The target is COMM domain-containing protein 3 from Paramecium, or possibly one domain of it. Its site is a mostly helical surface with adjoining loops, mixing hydrophobic and charged side chains, and the binder is a nanobody. All structures and binding changes here come from computation on predicted interfaces, not from measurement.

Target sequence: MNIQETKNIPEEVAKGLGQLAKDPFTQQNFDKLSKCVFMNLAGEENNTKILDQLNSEPLTNELFNLILLFTVQCIKLQLMEIEISTNLYDYGFDQTIVDGYIKKFTQFKQFVNDPDNAIIAANFESKIGFNYLVDVDWQQEIVVSSKYANKVYQEIYKIQLHTKSTDNKDKDIVFKCTLPQLIEINNQLGIMVKNIESSSDLKHLK

Starting nanobody: QVQLQESGGGLVQAGGSLRLSCAASGSDDGFFFMGWYRQAPGKQREFVAISLSVGTSYAGSVKGRFTISRDNAKNTVYLQMNSLEPEDTAVYYCNVLEDSTDYWGQGTQVTVSA

Predicted structure:
């Protein structure tokens, strides 16, 4: 075995999952969110339905991102199923959740390890590397229901992030959000920028 | 709550073709992994094919001869089997993974005569 670097899940991911495992929301929704994670990693075009059902819950995005990062690291580190299970048990997940995750992981690995899916596997490997933002495009969409079913006017914003990986491959990240979600994203980004600008680590970049 | 119904099996001569269908119901969120497995008498159930909307994967023994496809509006997965060989003789099972549980259909017999 090549021991060139740690074979451990990053501490922030492990601690985050361990903290969230204590919340009933996590125990109730881990299976659904992990399904969404594997759909996202596989490149499923219609992979946001589950997230849309849970998007009003405060922990949805945090739990999704932690499961995504955990999954990516399990694949990158080539962890065996017993190692993956041990980590999830250590975080506080029960056998039902662990078994369900392992089943999804195994089916996903078979999918990406097929040579015919090499383009999908290469796109997955780019998600492991750091991607940097080059440009952003957006489009407003309005969803309208019929008069006789249920009149709903919903503004949806399609955001397209144009990114490049550290090996200079282009990748677009597309997501849809509501106006309140977009405002929250903007507010959080603004807070982050202010905190970064007041740090001595960034003074040389101005 | 998840129910699977296979159809399309039968007897066929070597070199012939069959198309299997599996209609699935009982998922609130739709099915992500839909696939086919098979089991010959006295052998373990083995993987044949799996489908997602953006791609497919096949067992090496069936690549180039079998094609999996799906109709998400009907929650139905298909297996087109061409150039059938006697070694393809087995009970073919539809599989979905939902709510941490593998669900299996009743199976449909495919028999390939020499």
């Amino acid at each position: 075995m090549n021991i060139q670097e740690t074979k451990n899940i990053p501490e922030e991911v492990a601690k985050g999952l361990g903290q969230l495992a204590k919340d009933p929301f996590t125990q109730q929704n881990f299976d659904k969110l992990s399904k969404c994670v594997f759909m996202n990693l596989a490149g499923e075009e219609n992979n946001t339905k589950i997230l849309d059902q849970l998007n009003s819950e405060p922990l949805t995005n945090e739990l999704f991102n932690l499961i995504l990062l955990f999954t990516v690291q399990c694949i990158k580190l080539q962890l065996m199923e017993i190692e993956i299970s041990t980590n999830l048990y250590d975080y506080g997940f029960d056998q039902t959740i662990v078994d369900g995750y392992i089943k999804k992981f195994t089916q996903f690995k078979q999918f990406v390890n097929d040579p015919d899916n090499a383009i999908i596997a290469a796109n997955f490997e780019s998600k492991i590397g750091f991607n940097y933002l080059v440009d952003v495009d957006w489009q407003q969409e309005i969803v309208v229901s019929s008069k006789y079913a249920n009149k709903v006017y919903q503004e949806i914003y399609k955001i397209q992030l144009h990114t490049k990986s550290t090996d200079n491959k282009d990748k677009d990240i597309v997501f849809k959000c509501t106006l309140p979600q977009l405002i929250e994203i903007n507010n959080q980004l603004g807070i982050m920028v202010k905190n970064i600008e007041s740090s001595s680590d960034l003074k040389h970049l101005k | 709550q998840v129910q699977l119904q296979e159809s399309g099996g039968g007897l066929v001569q070597a070199g012939g073709s069959l198309r299997l269908s599996c209609a699935a119901s009982g998922s609130d969120d739709g099915f992500f992994f839909m696939g086919w497995y098979r089991q010959a008498p006295g052998k373990q159930r083995e993987f044949v094919a799996i489908s997602l909307s953006v791609g497919t994967s096949y067992a090496g023994s069936v690549k180039g001869r079998f094609t999996i496809s799906r109709d998400n509006a009907k929650n139905t997965v298909y297996l087109q089997m061409n150039s059938l060989e006697p070694e393809d003789t087995a009970v073919y099972y539809c599989n979905v993974l939902e709510d941490s549980t593998d669900y299996w259909g009743q199976g449909t017999q495919v028999t390939v005569s020499a």

Numbering is sequential along each chain and follows no antibody scheme. Each round mutates the running best, initially the starting nanobody.

## Round 1: G30E+F33L+S53R

The predicted effect of G30E+F33L+S53R on binding is strongly unfavorable. In the starting CDR1, the G30 backbone hydrogen-bonds to target K35 and F33 lies against target Q107 and F108, while S53 in CDR2 hydrogen-bonds to target E44. The variant cannot be placed reliably on the target, and this round cannot apportion the blame.

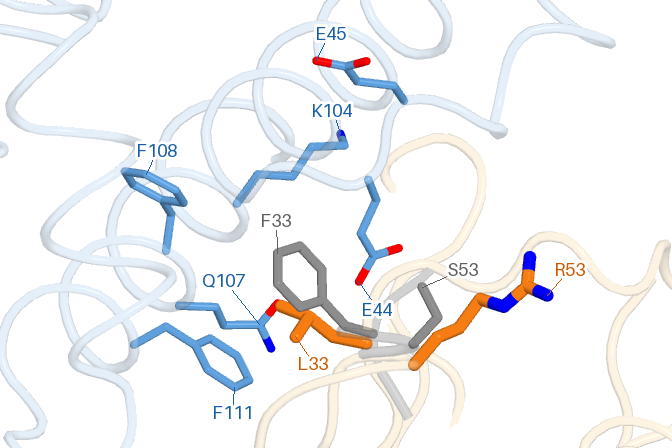
F33L and S53R near target E44, Q107 and F108, with old side chains gray, new ones orange and target residues blue. In every panel, a dashed line is a polar contact in that particular model; some don't hold up in repeat predictions, and the text doesn't count them.

## Round 2: F32Y+S100D

F32Y+S100D, placed in the running best, shifts predicted binding sharply for the worse. Binder F32 sits among target F38, M39, A42 and E44, and S100 in CDR3 hydrogen-bonds to target D31 and K103. No dependable complex emerges for the variant. Plausibly the added hydroxyl suits the largely nonpolar patch poorly, or the aspartate repels target D31.

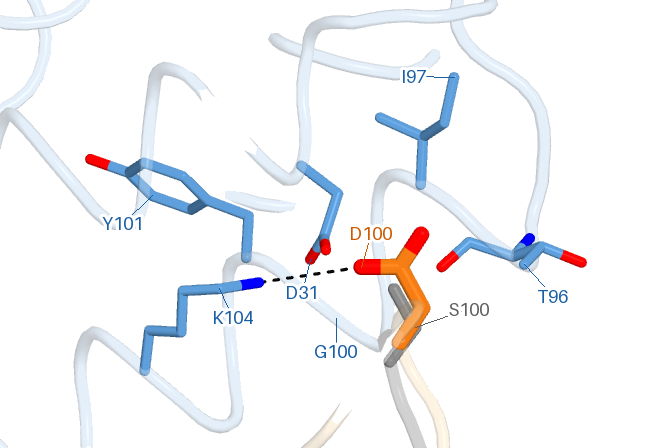
S100D near target D31, T96, I97 and G100.

## Round 3: S53N+S100M

With S53N+S100M, predicted binding improves. Binder N53 keeps the serine's hydrogen bonds to target E44 and also packs against it, and the binder's V54 backbone gains a bond to the same glutamate. M100 trades hydrogen bonds for packing against target D31, T96, I97 and G100. Either longer side chain may help by covering more surface, and both are carried forward.

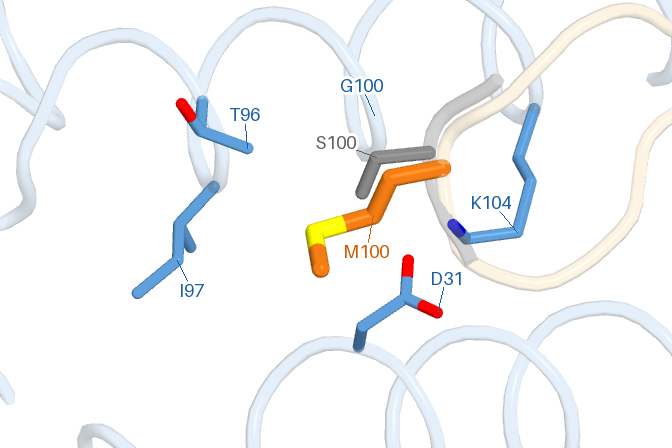
S100M beside target D31, T96, I97 and G100.

## Round 4: L52Y

L52Y has a strongly unfavorable effect on computed binding. L52 in CDR2 rests against target E44 and F111, whereas the tyrosine variant has no trustworthy placement. A rigid aromatic ring may be too bulky for this spot.

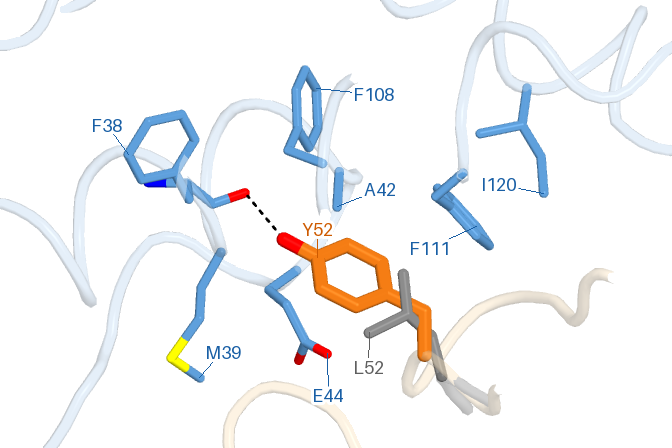
L52Y near target A42, E44, F108 and F111.

## Round 5: I50K+S57G

Introducing I50K+S57G shifts modelled binding unfavorably. Binder I50 only grazes target Q107, while K50 hydrogen-bonds to target Q110 and lies against F111. Binder G57 gives up the serine's hydrogen bond and packing with target D114. Binder F33 also exchanges target F108 and F111 for F38 and K104, and N53 loses its backbone bond to target E44. These losses apparently outweigh the new contacts.

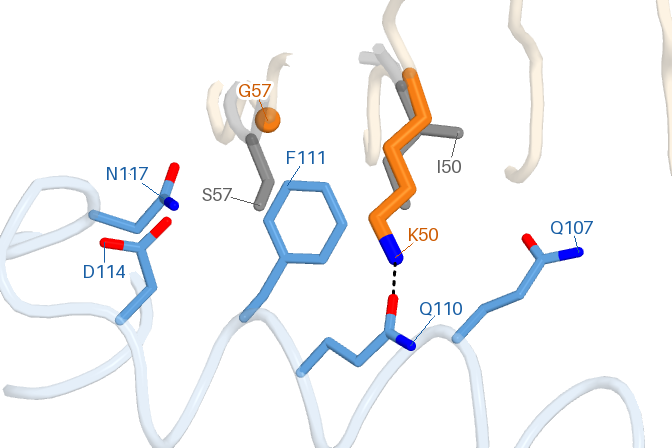
I50K+S57G beside target Q107, Q110, F111 and D114.

## Round 6: L97Y+M100S

For L97Y+M100S, the prediction is that binding worsens. In CDR3, Y97 keeps the leucine's packing against target K103 and K104, and also reaches target G100, hydrogen-bonding to its backbone. Binder S100 bonds to target D31 but gives up the methionine's packing. That lost surface is a likely cost, though the two mutations are not separated here.

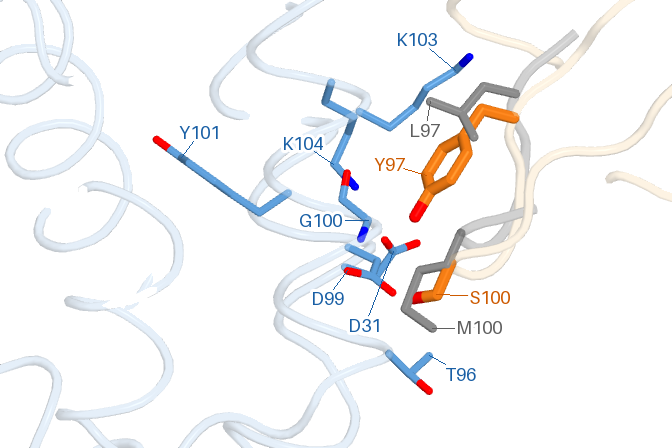
L97Y+M100S beside target D31, T96, G100, K103 and K104.

## Round 7: D29K+V54L+G55I

The computed effect of D29K+V54L+G55I on binding is unfavorable. Binder D29 touches the target's I50, but K29 finds no lasting partner. L54 merely brushes target E44, where the valine packs against both E44 and I120. I55 gains packing against target F111, but binder G30 and N53 lose their backbone bonds to the target, suggesting that the loops seat less well.

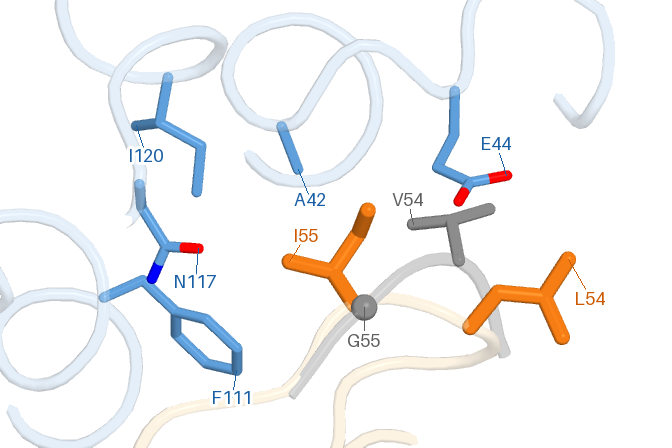
V54L and G55I near target E44, F111 and I120, with the old binder laid onto the new pose.

## Round 8: S27R+F33P+T56N

S27R+F33P+T56N, added to the running best, makes predicted binding far worse. Beforehand, binder S27 skims target K35, F33 contacts target Q107, F108 and F111, and the T56 backbone bonds to target N117. The variant's position is uncertain. Proline removes an aromatic ring and constrains the backbone, making it a plausible but unproven cause.

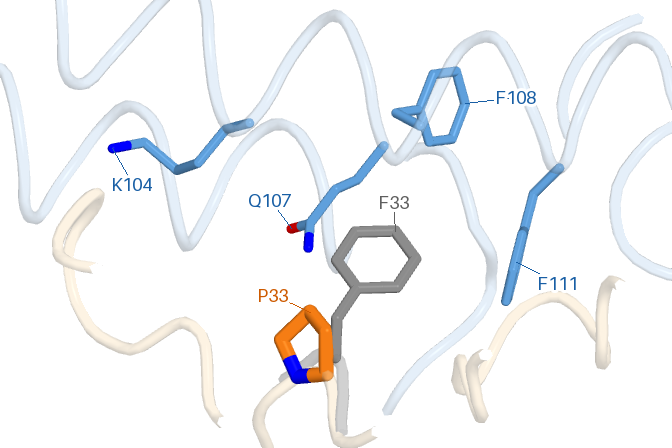
F33P near target Q107, F108 and F111, with the variant laid onto the earlier design's pose.

## Round 9: F33L

With F33L alone, modelled binding worsens greatly. Leucine still reaches target Q107 and F111 but loses F108. Hydrophobicity alone seems insufficient here, and the larger, flat phenylalanine ring is probably needed to engage both target aromatics. This mutation may also explain much of round 1.

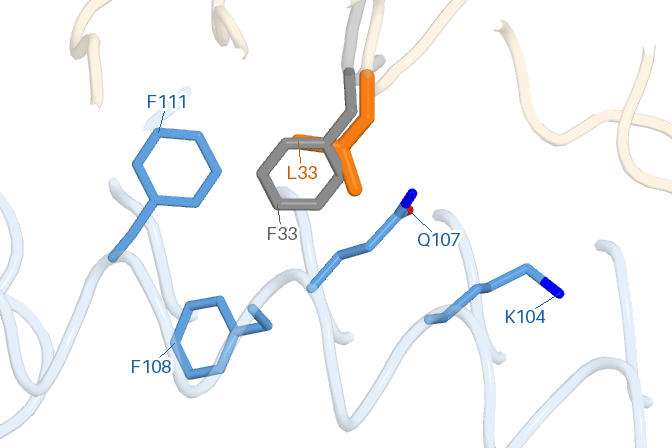
F33L beside target K104, Q107, F108 and F111.

## Round 10: T56L

T56L has an unfavorable predicted effect on binding. The hydrogen bond to target N117 survives, as it uses the binder's backbone. Nearby, however, binder V54 loses its packing against target E44 and I120. The larger side chain may disturb CDR2 more than new contacts elsewhere, with target K103 and K104, can offset.

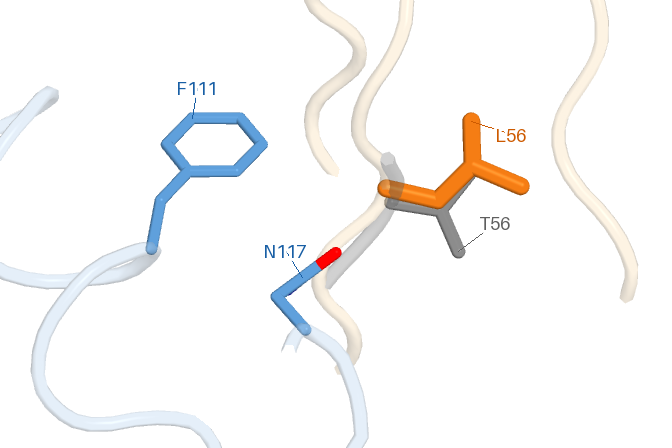
T56L beside target F111 and N117.

## Round 11: L52N

L52N, placed in the running best, shifts computed binding favorably. Asparagine preserves the leucine's packing against target E44 and F111 and adds a hydrogen bond to E44. A compact amide plausibly suits this boundary between a charge and a ring. Binder S57 and Y58 gain hydrogen bonds to target Q110 and D114 respectively, although some contacts go, including the salt bridge from binder D102 to target K103. L52N is carried forward.

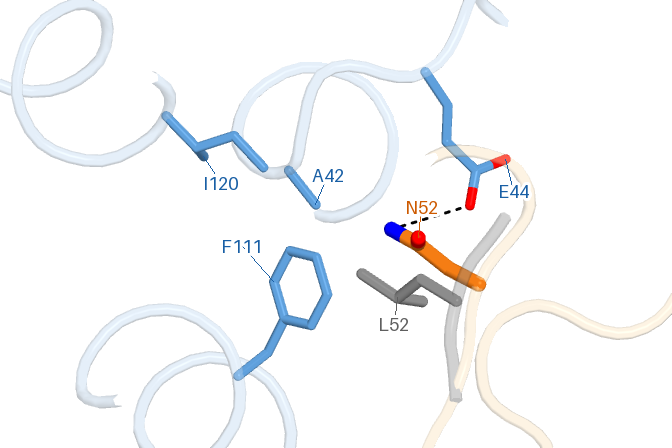
L52N beside target A42, E44, F111 and I120.

## Round 12: G30S+S57A+L97Y

For G30S+S57A+L97Y, the expected consequence is better binding. Binder S30 loses the glycine's backbone bond to target K35. A57 sheds the serine's hydrogen bonds but stays against target F111 and D114. Y97 keeps target K103 and K104, exchanges Q107 for G100, and hydrogen-bonds to target D31. Elsewhere, framework Y37 gains a bond to target Q107, while binder N52 loses its bond to target E44.

All three mutations are carried forward, with none individually credited. L97Y also appears in round 6, so its value may depend on the residues around it.

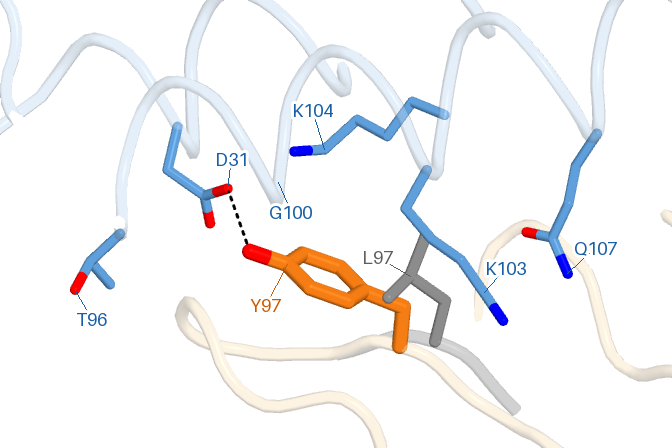
L97Y beside target D31, G100, K103 and K104.

## Round 13: T56V+N95I

The modelled effect of T56V+N95I on binding is strongly unfavorable. In the running best, the T56 backbone bonds to target N117, and N95 in CDR3 hydrogen-bonds to target K103 and Q107. The variant yields no reliable complex. Both mutations remove polar groups, and isoleucine's inability to replace the amide's bonds is one possible cause.

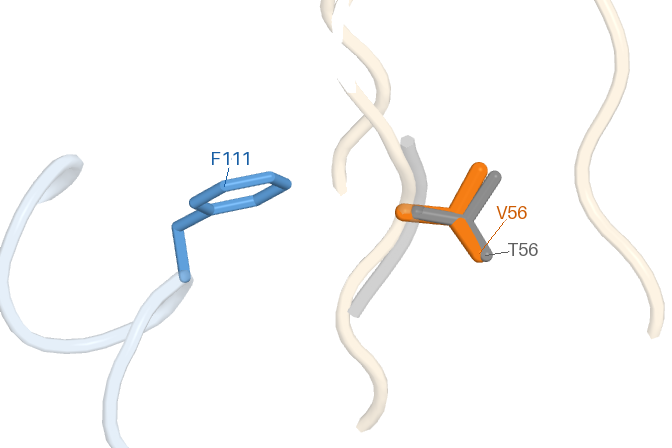
T56V near target F111, with the variant laid onto the earlier design's pose.

## Round 14: T56S

T56S, introduced into the running best, leaves predicted binding about where it was. Serine retains the backbone bond to target N117, while a few contacts elsewhere lapse, including binder N95's bond to target Q107. The threonine's methyl group seems dispensable, but the running best keeps T56.

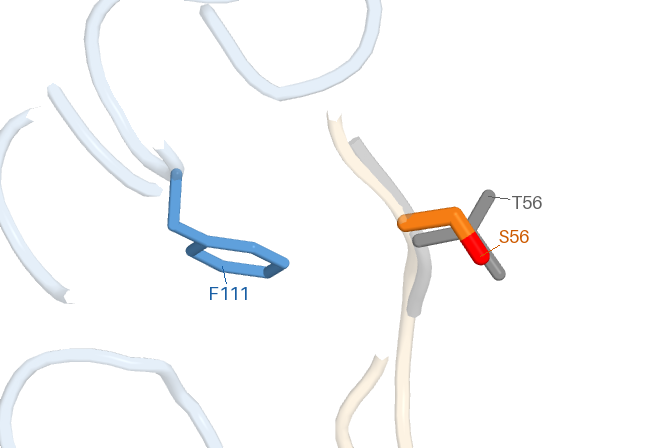
T56S beside target F111.

## Round 15: Y58N

With Y58N, computed binding holds roughly steady. Either residue bonds to target D114 through its backbone, which probably explains why the ring matters little. Binder Y97 loses its bond to target D31 at no evident cost. The mutation is not carried forward.

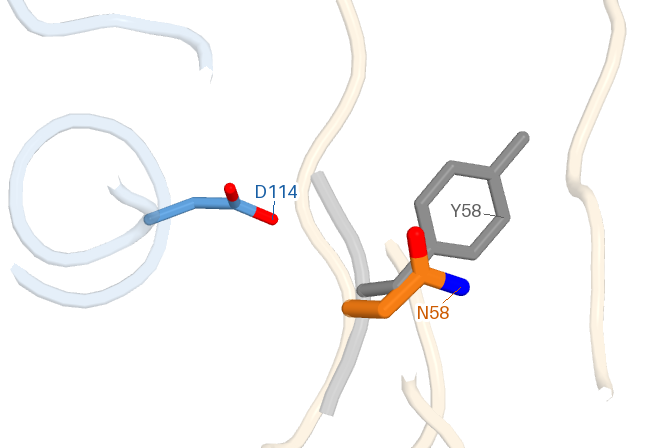
Y58N beside target D114.

## Round 16: F32D+N53D

F32D+N53D has a strongly unfavorable predicted effect on binding. No convincing arrangement is found, so only the old contacts offer clues. Binder D32 would put a charge where phenylalanine meets target F38, M39 and A42. Binder D53 would replace a hydrogen-bonding partner of target E44 with a like charge. Either could be costly.

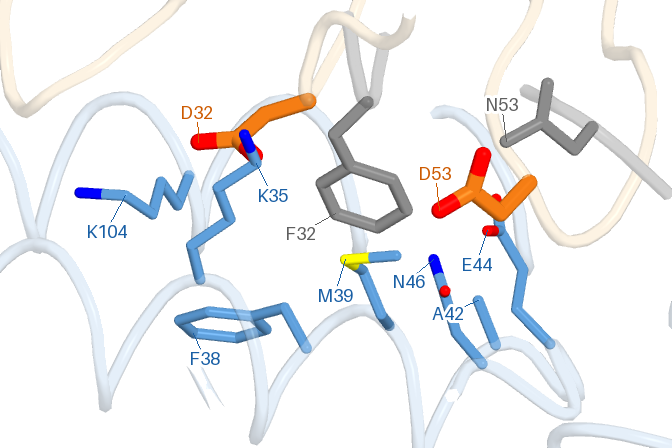
F32D+N53D near target F38, M39, A42 and E44, with the variant laid onto the earlier design's pose.

## Round 17: N52F

N52F, placed in the running best, shifts modelled binding sharply for the worse. The ring keeps the asparagine's contact with target F111 but meets Q107 instead of E44. Binder F33 loses target F108 and F111, and binder Y37 loses its bond to target Q110. The new ring may crowd F33 off its partners, consistent with the result for tyrosine in round 4.

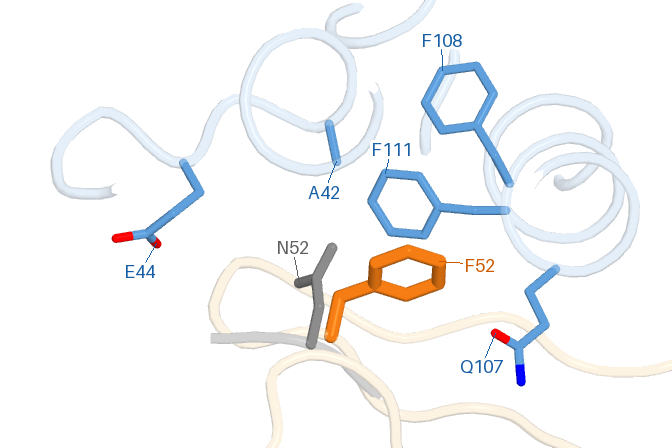
N52F beside target E44, Q107, F108 and F111.

## The overall best

The round 12 design is the overall best, with predicted binding far better than the start. It carries G30S+L52N+S53N+S57A+L97Y+S100M, and its interface is modelled with confidence.

Final nanobody: QVQLQESGGGLVQAGGSLRLSCAASGSDDSFFFMGWYRQAPGKQREFVAISNNVGTAYAGSVKGRFTISRDNAKNTVYLQMNSLEPEDTAVYYCNVYEDMTDYWGQGTQVTVSA

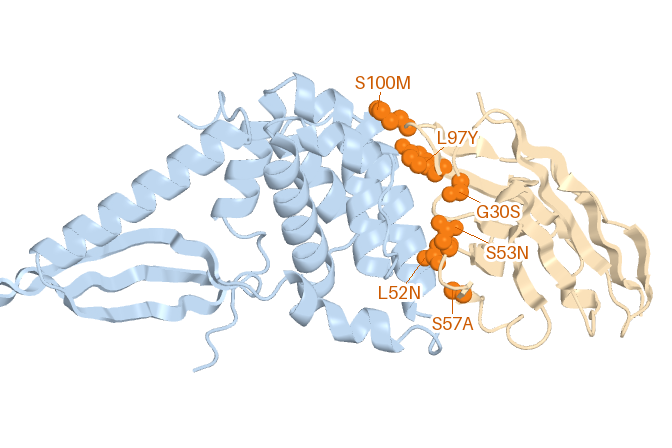
The whole final complex, with the target pale blue, the binder pale orange and side chains that differ from the start as orange spheres.

## What this target wants

The predictions favor two phenylalanines in CDR1: F32 against target F38, M39 and A42, and F33 against target Q107, F108 and F111. The evidence is firmest for F33, which is mutated alone.

In CDR2 they favor compact, neutral side chains: asparagines at 52 and 53 beside target E44, threonine or serine at 56, and room for alanine at 57. Binder positions 56 and 58 hold target N117 and D114 through the backbone, and 58 tolerates losing its ring.

In CDR3, the favored design has hydrogen-bonding N95 facing target K103 and Q107, with the larger Y97 and M100 lying along the target's helices. Salt bridges join binder E98 to target K35, binder D102 to target K103, and framework K63 to target D114 and D116.

The predictions disfavor aromatics at binder position 52 and leucine at 33 or 56. With less certainty, because those mutations come in combinations, they also disfavor polar groups at 32, a nonpolar side chain at 95, and acidic residues facing target D31 or E44.